The surface this binder covers is helical, a patch of the target where charged side chains lie among leucines, alanines and prolines. The target is a DUF5615 domain-containing protein, and the binder is a 118-residue nanobody.

Target sequence: MRFLIDAQLPPALARLLEAHGHIAEHVADIGLRHAEDSPIWAYAIAHQAIIVTKDEDFPQRLRQAKSGPIMIWLRIGNTSRRALLQWFEPLLPQIEILIDQGDRLIEIR

Starting binder sequence: QGQLVESGGGLVQPGGSLRLSCADAGDDFRFSVLAWYRQAPGKERELVARIGLTGTTAYADFVKGRFTISRDNAKSTLYLQMNSLKPEDTAMYYCARWDVLDDSSYYWGQGTRVTVSA

Structure prediction before any mutation:
Amino acid sequence: MRFLIDAQLPPALARLLEAHGHIAEHVADIGLRHAEDSPIWAYAIAHQAIIVTKDEDFPQRLRQAKSGPIMIWLRIGNTSRRALLQWFEPLLPQIEILIDQGDRLIEIR
Amino acid sequence: QGQLVESGGGLVQPGGSLRLSCADAGDDFRFSVLAWYRQAPGKERELVARIGLTGTTAYADFVKGRFTISRDNAKSTLYLQMNSLKPEDTAMYYCARWDVLDDSSYYWGQGTRVTVSA
């Protein structure tokens, strides 16, 4: 699968996904670190990338739009990079199942 | 970057077992994704098994339940338990490590040889 990690999340999350055999980029990797939401959204559509985000802006846009990228919404509070990686990694198998079943927004609390 | 040292290879009969070990002297072993790869003569290196920092595993199709990957973070060691060995498992086996916290680093050990007699 292909993932795009939003600016509020660390690049280490993209590196974790790569280590698990996925294609993954952080917005900093592609020159969009400071970009507004629309360029990031357009990039995700063009590359069939799954957006991974912490805030509600992309999920709200998806709810209002007829179509859009698949999204993973991480409802985790402030945490270290290490704690984030430990929290996220065990969820990967189930996330893949949900995407294969056709879920377009995966909310993780 | 750390240093990976594989051990536990050898010559075994078909149906036999081996346990491979990979010791790591690098920092932050806990925050790495670890893997075993193998390379038979004249073939490309291929994934055997992968284990994440929290124990999430993946296996190549040819493993079919015969091999088990595991890690011991307290000893900074990766393992591969290999059961029901076949002649086609004959290869050089390498451990690999991906560091994920900052600038990703990827490196290999020197390998350990596994020979399953025909």

All structures and binding effects here are model predictions, so experiments might show something different. Residues are numbered sequentially along each chain, not by an antibody scheme.

Initially, the binder's CDR1 loop meets target A19, R82 and Q86. CDR2 covers target H20 and the stretch from L85 to P93, while CDR3 reaches target R15, L16, A19, R81 and R82. Each step changes the working design, the best so far, and is compared with it.

Problem: Is predicted binding gained or reduced with R50T+L101T?

Solution: Reduced, so neither change is kept. In CDR2, R50 rests against target H20 and hydrogen-bonds to its backbone. In CDR3, L101 lies against target R82 and bonds through its backbone to R81. The shorter threonines only graze H20 and R81, suggesting too little reach at either or both positions.

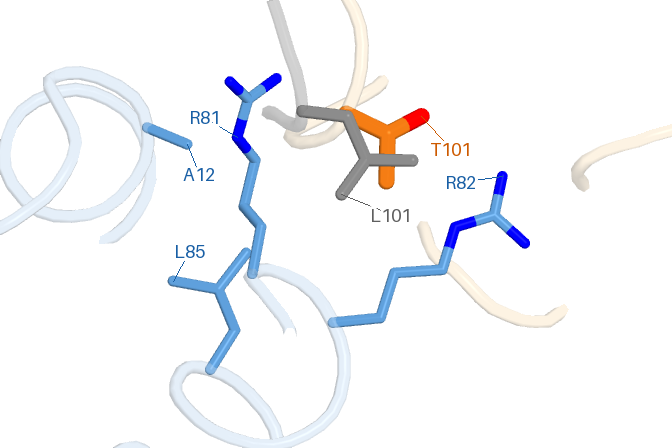
L101T is shown beside target A12, R81, R82 and L85, with the old side chain gray, the new one orange and target residues blue. These views use one predicted model apiece and draw its polar contacts as dashes; the text follows the consensus of the predictions, so the two can differ.

Problem: Would V33Y+T54I likely compromise the binder's hold on the target?

Solution: Yes, likely severely, and the pair is discarded. V33 in CDR1 sits against target A19, and T54 in CDR2 hydrogen-bonds to target E89. The variant cannot be placed reliably, so crowding by tyrosine and loss of the threonine hydroxyl are only possible causes.

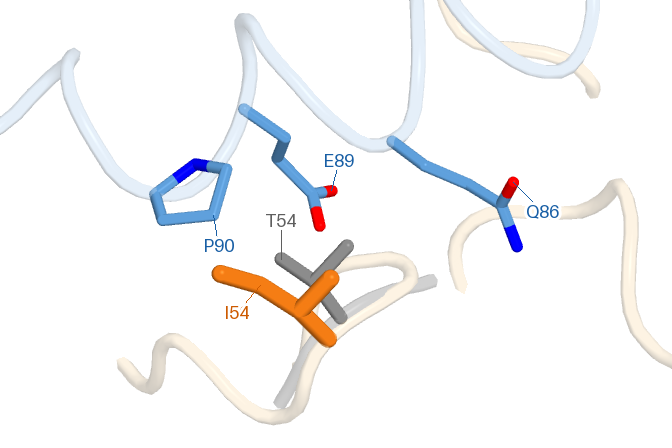
T54I is overlaid on the earlier pose, near target Q86, E89 and P90.

Problem: Judge the L53Y+D102N variant: does predicted binding drop?

Solution: Yes, it drops sharply, and the working design stands. L53 in CDR2 nestles against target L85, Q86 and E89, while D102 in CDR3 brushes target R15 and R81. No dependable complex emerges to show whether added bulk or lost charge matters.

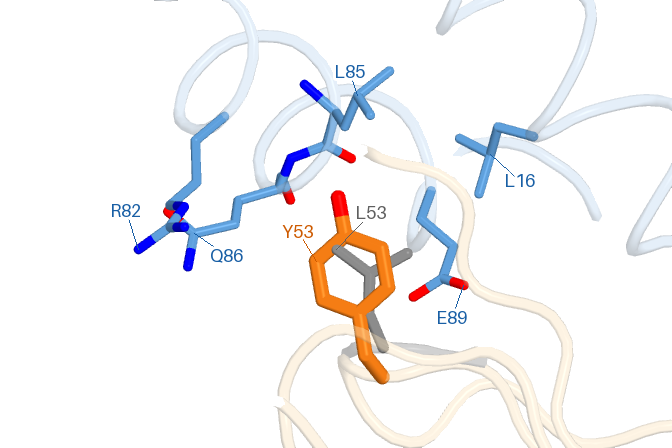
L53Y appears among target L16, L85, Q86 and E89.

Problem: True or false: F31M+R50Y+V100A weakens predicted binding.

Solution: True, greatly, so all are dropped. The changes replace CDR1's ring against target R82 and Q86, CDR2's arginine at target H20, and CDR3's valine against target R15 and L16. With every loop altered and the new geometry uncertain, no single change can be blamed.

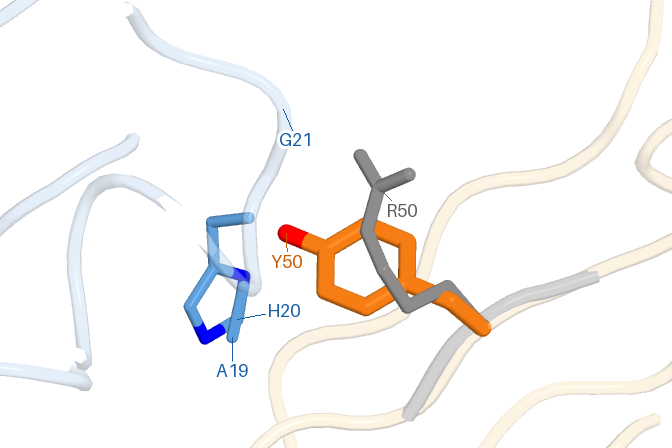
R50Y is overlaid on the earlier pose, beside target A19, H20 and G21.

Problem: Does T54I+W98Y+D103G bring a gain or a reduction in modelled binding?

Solution: A reduction, and nothing is carried forward. In CDR3, Y98 keeps tryptophan's contact with target A19 and adds a hydrogen bond to E18, while G103 newly skims target R15. However, I54 loses the side-chain hydrogen bond to target E89, and neighbouring CDR2 contacts thin out, which may outweigh those additions.

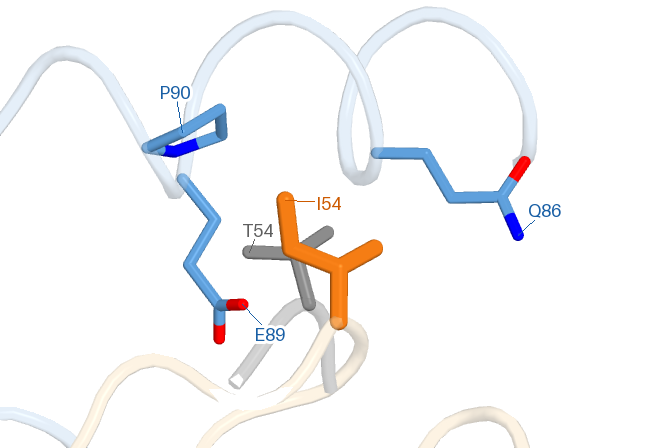
T54I is drawn with target Q86, E89 and P90.

Problem: Is G52R+T54H+S104Q likely to loosen the binder's hold?

Solution: Yes, probably by a lot, so it is set aside. G52 in CDR2 lies just within reach of target H20 and E89, T54 bonds to that glutamate, and S104 in CDR3 meets target R15. Every replacement is larger, making crowding plausible, but there is no trustworthy structure to confirm it.

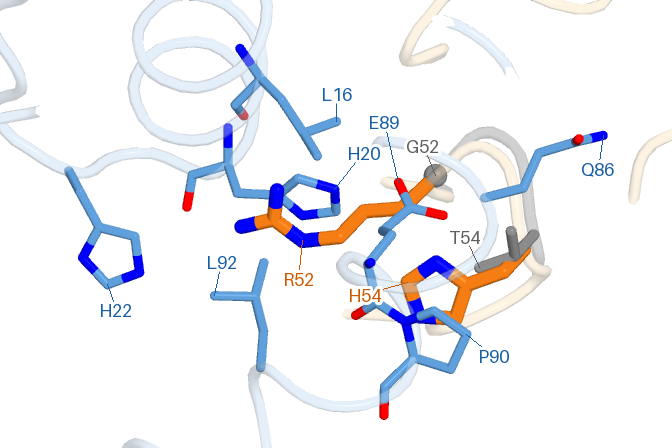
G52R+T54H is superimposed on the earlier pose, near target H20, Q86, E89 and P90.

Problem: Consider T54N+V100W+L101W: does computed binding fall?

Solution: Yes, steeply, and the working design stays. The threonine bonded to target E89 goes, and bulky tryptophans replace the CDR3 residues lying against target R15, L16 and R82. The rings may not fit, though the variant's position is too uncertain to tell.

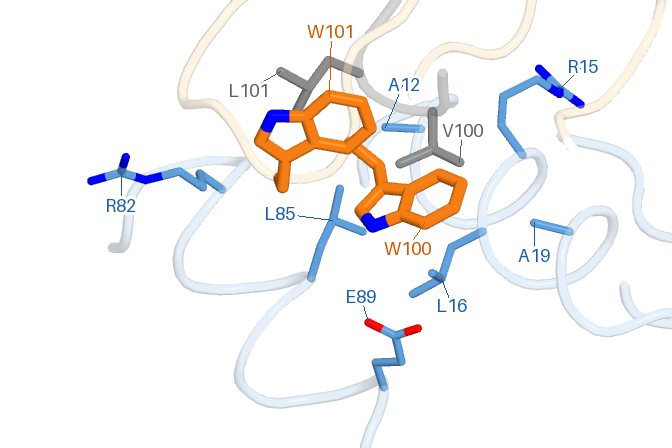
V100W+L101W appears beside target R15, L16, R82 and L85.

Problem: True or false: T54F makes the nanobody a weaker predicted binder.

Solution: True, so threonine stays. Phenylalanine reaches target R82 and L85 but gives up P90 and the side-chain hydrogen bond to E89. Binder F31 also loses its contacts with target R82 and Q86, suggesting that the two rings compete for space.

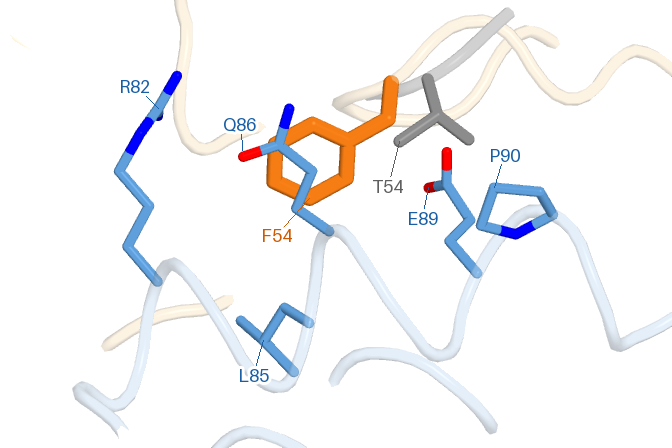
T54F is shown with target R82, L85, Q86, E89 and P90.

Problem: Is binding expected to be gained or reduced with T56V?

Solution: Gained, and T56V joins the working design. This CDR2 position lies against target E89 and P93 both before and after, so the contacts alone do not explain the gain. Valine swaps a hydroxyl for a methyl, which may better suit the proline ring and the glutamate's carbon stem.

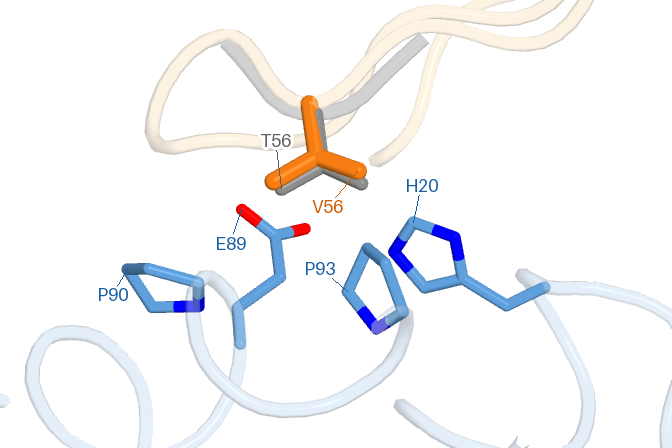
T56V sits near target H20, E89, P90 and P93.

Problem: Would T54L+W98R likely compromise the grip on the target?

Solution: Yes, likely badly, and both are rejected. Leucine lacks the hydroxyl that bonds to target E89. Arginine replaces a ring now resting on target E18 and A19, and could be repelled by nearby target R15. Without a credible bound arrangement, these remain guesses.

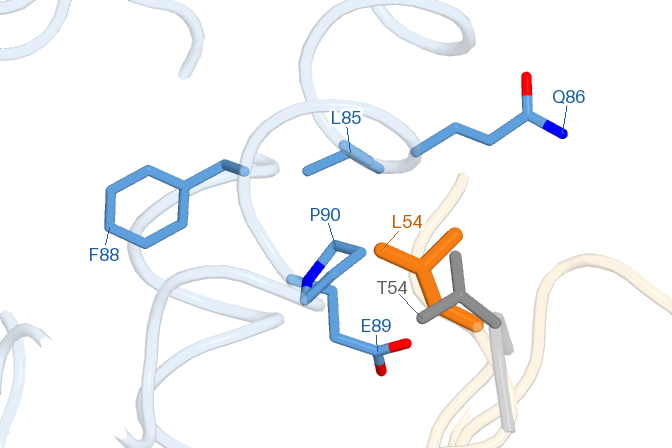
T54L is laid onto the earlier pose, beside target Q86, E89 and P90.

Problem: Judge R50T+G52K+V56K: does modelled binding drop?

Solution: Yes, it plunges, leaving the working design unchanged. CDR2 loses the arginine bonded to target H20 and takes long lysines where small residues face target E89. No convincing complex forms, which suggests that opposite charge alone cannot secure a fit.

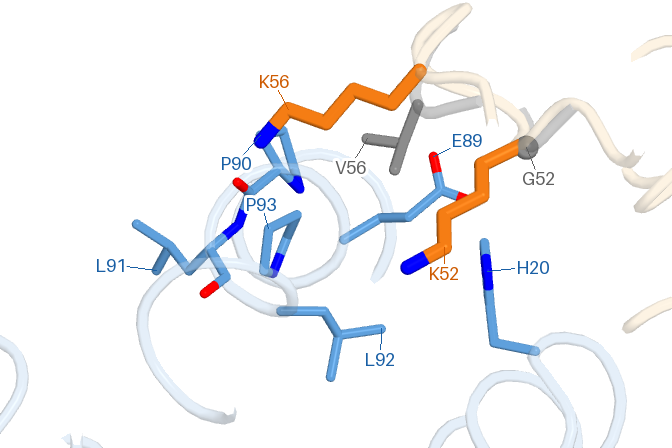
G52K+V56K is overlaid on the earlier pose, near target H20, E89 and P93.

Problem: True or false: T54V weakens computed binding.

Solution: True, and it is not kept. Valine preserves the contacts with target Q86, E89 and P90, including the backbone hydrogen bond, but loses the side-chain bond to E89. A new salt bridge from binder D102 to target R81 does not rescue it. Since valine closely matches threonine in shape, the hydroxyl probably matters here.

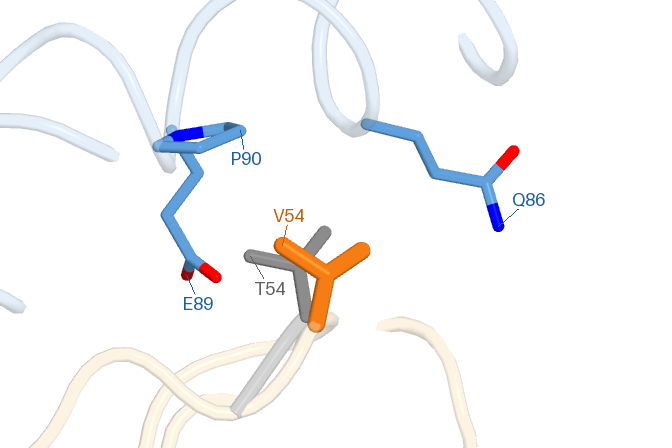
T54V is drawn beside target Q86, E89 and P90.

Problem: With R30D+L53I+W98S, is predicted binding gained or reduced?

Solution: Gained, and all three enter the working design. L53 by now touches only target E89, whereas I53 also reaches L85 and Q86. S98 keeps target A19 but releases E18. Position 30 in CDR1 makes no lasting contact either way. Binder F31 adds target L85, and binder R50 bonds to the backbone of target A19. Better seating is plausible, but no change can be credited alone.

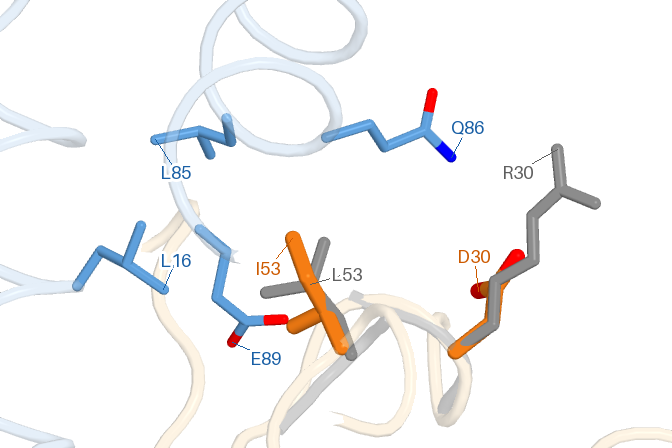
R30D+L53I is shown with target L16, L85, Q86 and E89.

Problem: Would F31I+T54F+L101Q likely undermine the binder's hold?

Solution: Yes, probably drastically, so none is adopted. The variant removes the ring against target R82, L85 and Q86, the hydroxyl at target E89, and the leucine against target R81 and R82. Its placement is unresolved, and any of these losses could contribute.

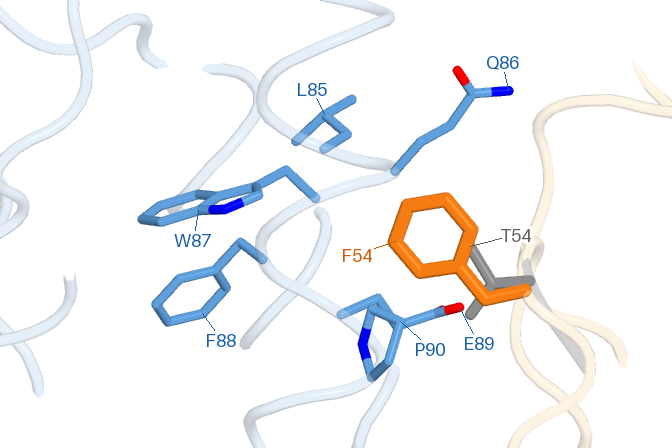
T54F is superimposed on the earlier pose, near target L85, Q86, E89 and P90.

Problem: Assess L101G: does predicted binding drop?

Solution: Yes, it drops, and leucine remains. Glycine abandons target R81 and R82 and merely brushes R15, while binder V100 shifts from target R15 to L85. Leucine probably helps by covering the carbon stems of the target's R81 and R82.

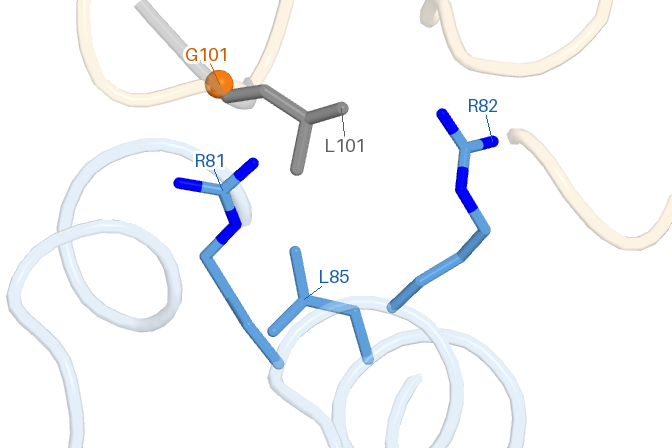
L101G appears beside target R81, R82 and L85.

Problem: True or false: S98Y weakens modelled binding.

Solution: False; it barely shifts, and the working design keeps serine. Tyrosine retains target A19, reaches R15 and hydrogen-bonds to E18. The contacts do not explain why these additions bring no clear benefit.

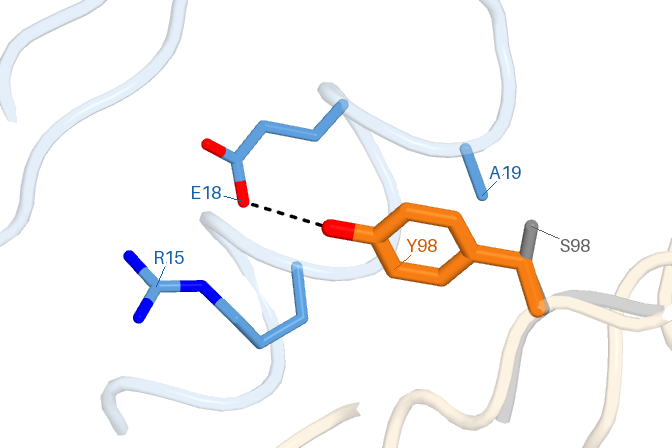
S98Y is shown with target R15, E18 and A19.

Problem: Is computed binding gained or reduced with G52L?

Solution: Greatly reduced, so glycine stays. G52 lightly touches target H20 and E89, and with leucine the binder finds no reliable placement. As with the arginine and lysine variants, the likely trouble is too little room for a large side chain.

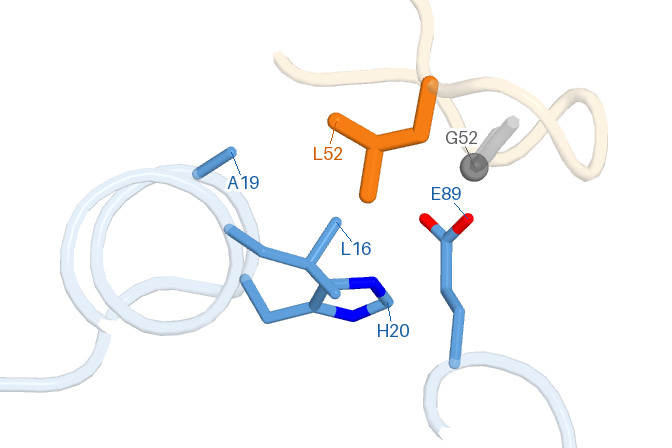
G52L is drawn among target L16, A19, H20 and E89.

Problem: Would S98Y+Y106W likely compromise the binder's hold?

Solution: Unlikely; the hold is predicted to tighten, and both are kept. Y98 again adds target R15 and the hydrogen bond to E18. In CDR3, W106 settles against target A19, where Y106 has no stable contact, although binder R50 loses its bond to that alanine. Since S98Y alone is about neutral, tryptophan appears to supply the gain, possibly in cooperation with Y98.

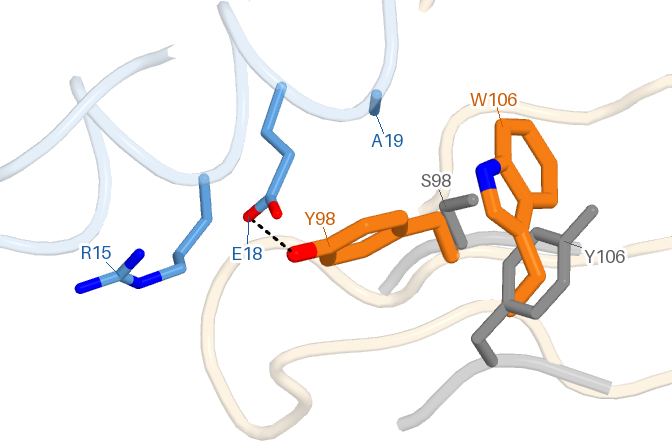
S98Y+Y106W appears beside target R15, E18 and A19.

The best design overall carries R30D+L53I+T56V+W98Y+Y106W. It is predicted to bind far better than the start, and its interface is modelled with confidence.

Final binder sequence: QGQLVESGGGLVQPGGSLRLSCADAGDDFDFSVLAWYRQAPGKERELVARIGITGVTAYADFVKGRFTISRDNAKSTLYLQMNSLKPEDTAMYYCARYDVLDDSSWYWGQGTRVTVSA

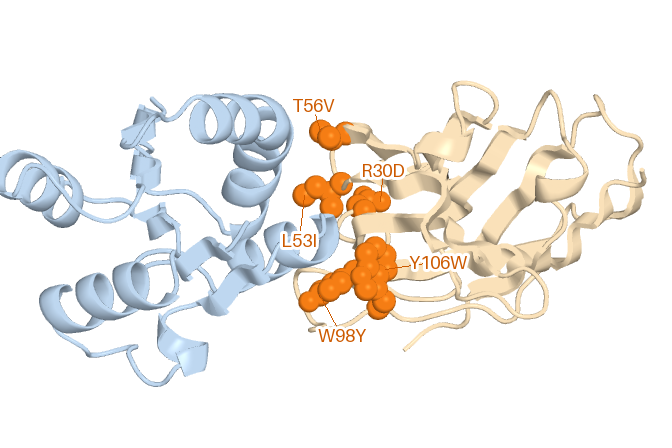
The final complex shows the target in pale blue and the binder in pale orange, with side chains that differ from the start as orange spheres.

Against this target, the predictions favor a CDR2 anchored on the target's E89, with backbone hydrogen bonds from binder positions 53 and 54 and a threonine hydroxyl at 54. Branched nonpolar residues suit 53 and 56, with glycine at 52 and arginine at 50 reaching target H20. In CDR1, the favored design keeps D28 in a salt bridge with target R82, aromatic F31 against target R82, L85 and Q86, and small V33 on target A19. In CDR3, it pairs aromatic Y98 and W106 around target A19, with nonpolar V100 on target R15 and L16 and nonpolar L101 on target R81 and R82.

The predictions argue most directly against replacing T54, putting a large residue at 52 or stripping the side chain from 101. Replacing F31, V33, R50 or V100 also looks risky, though that evidence comes only from combined changes.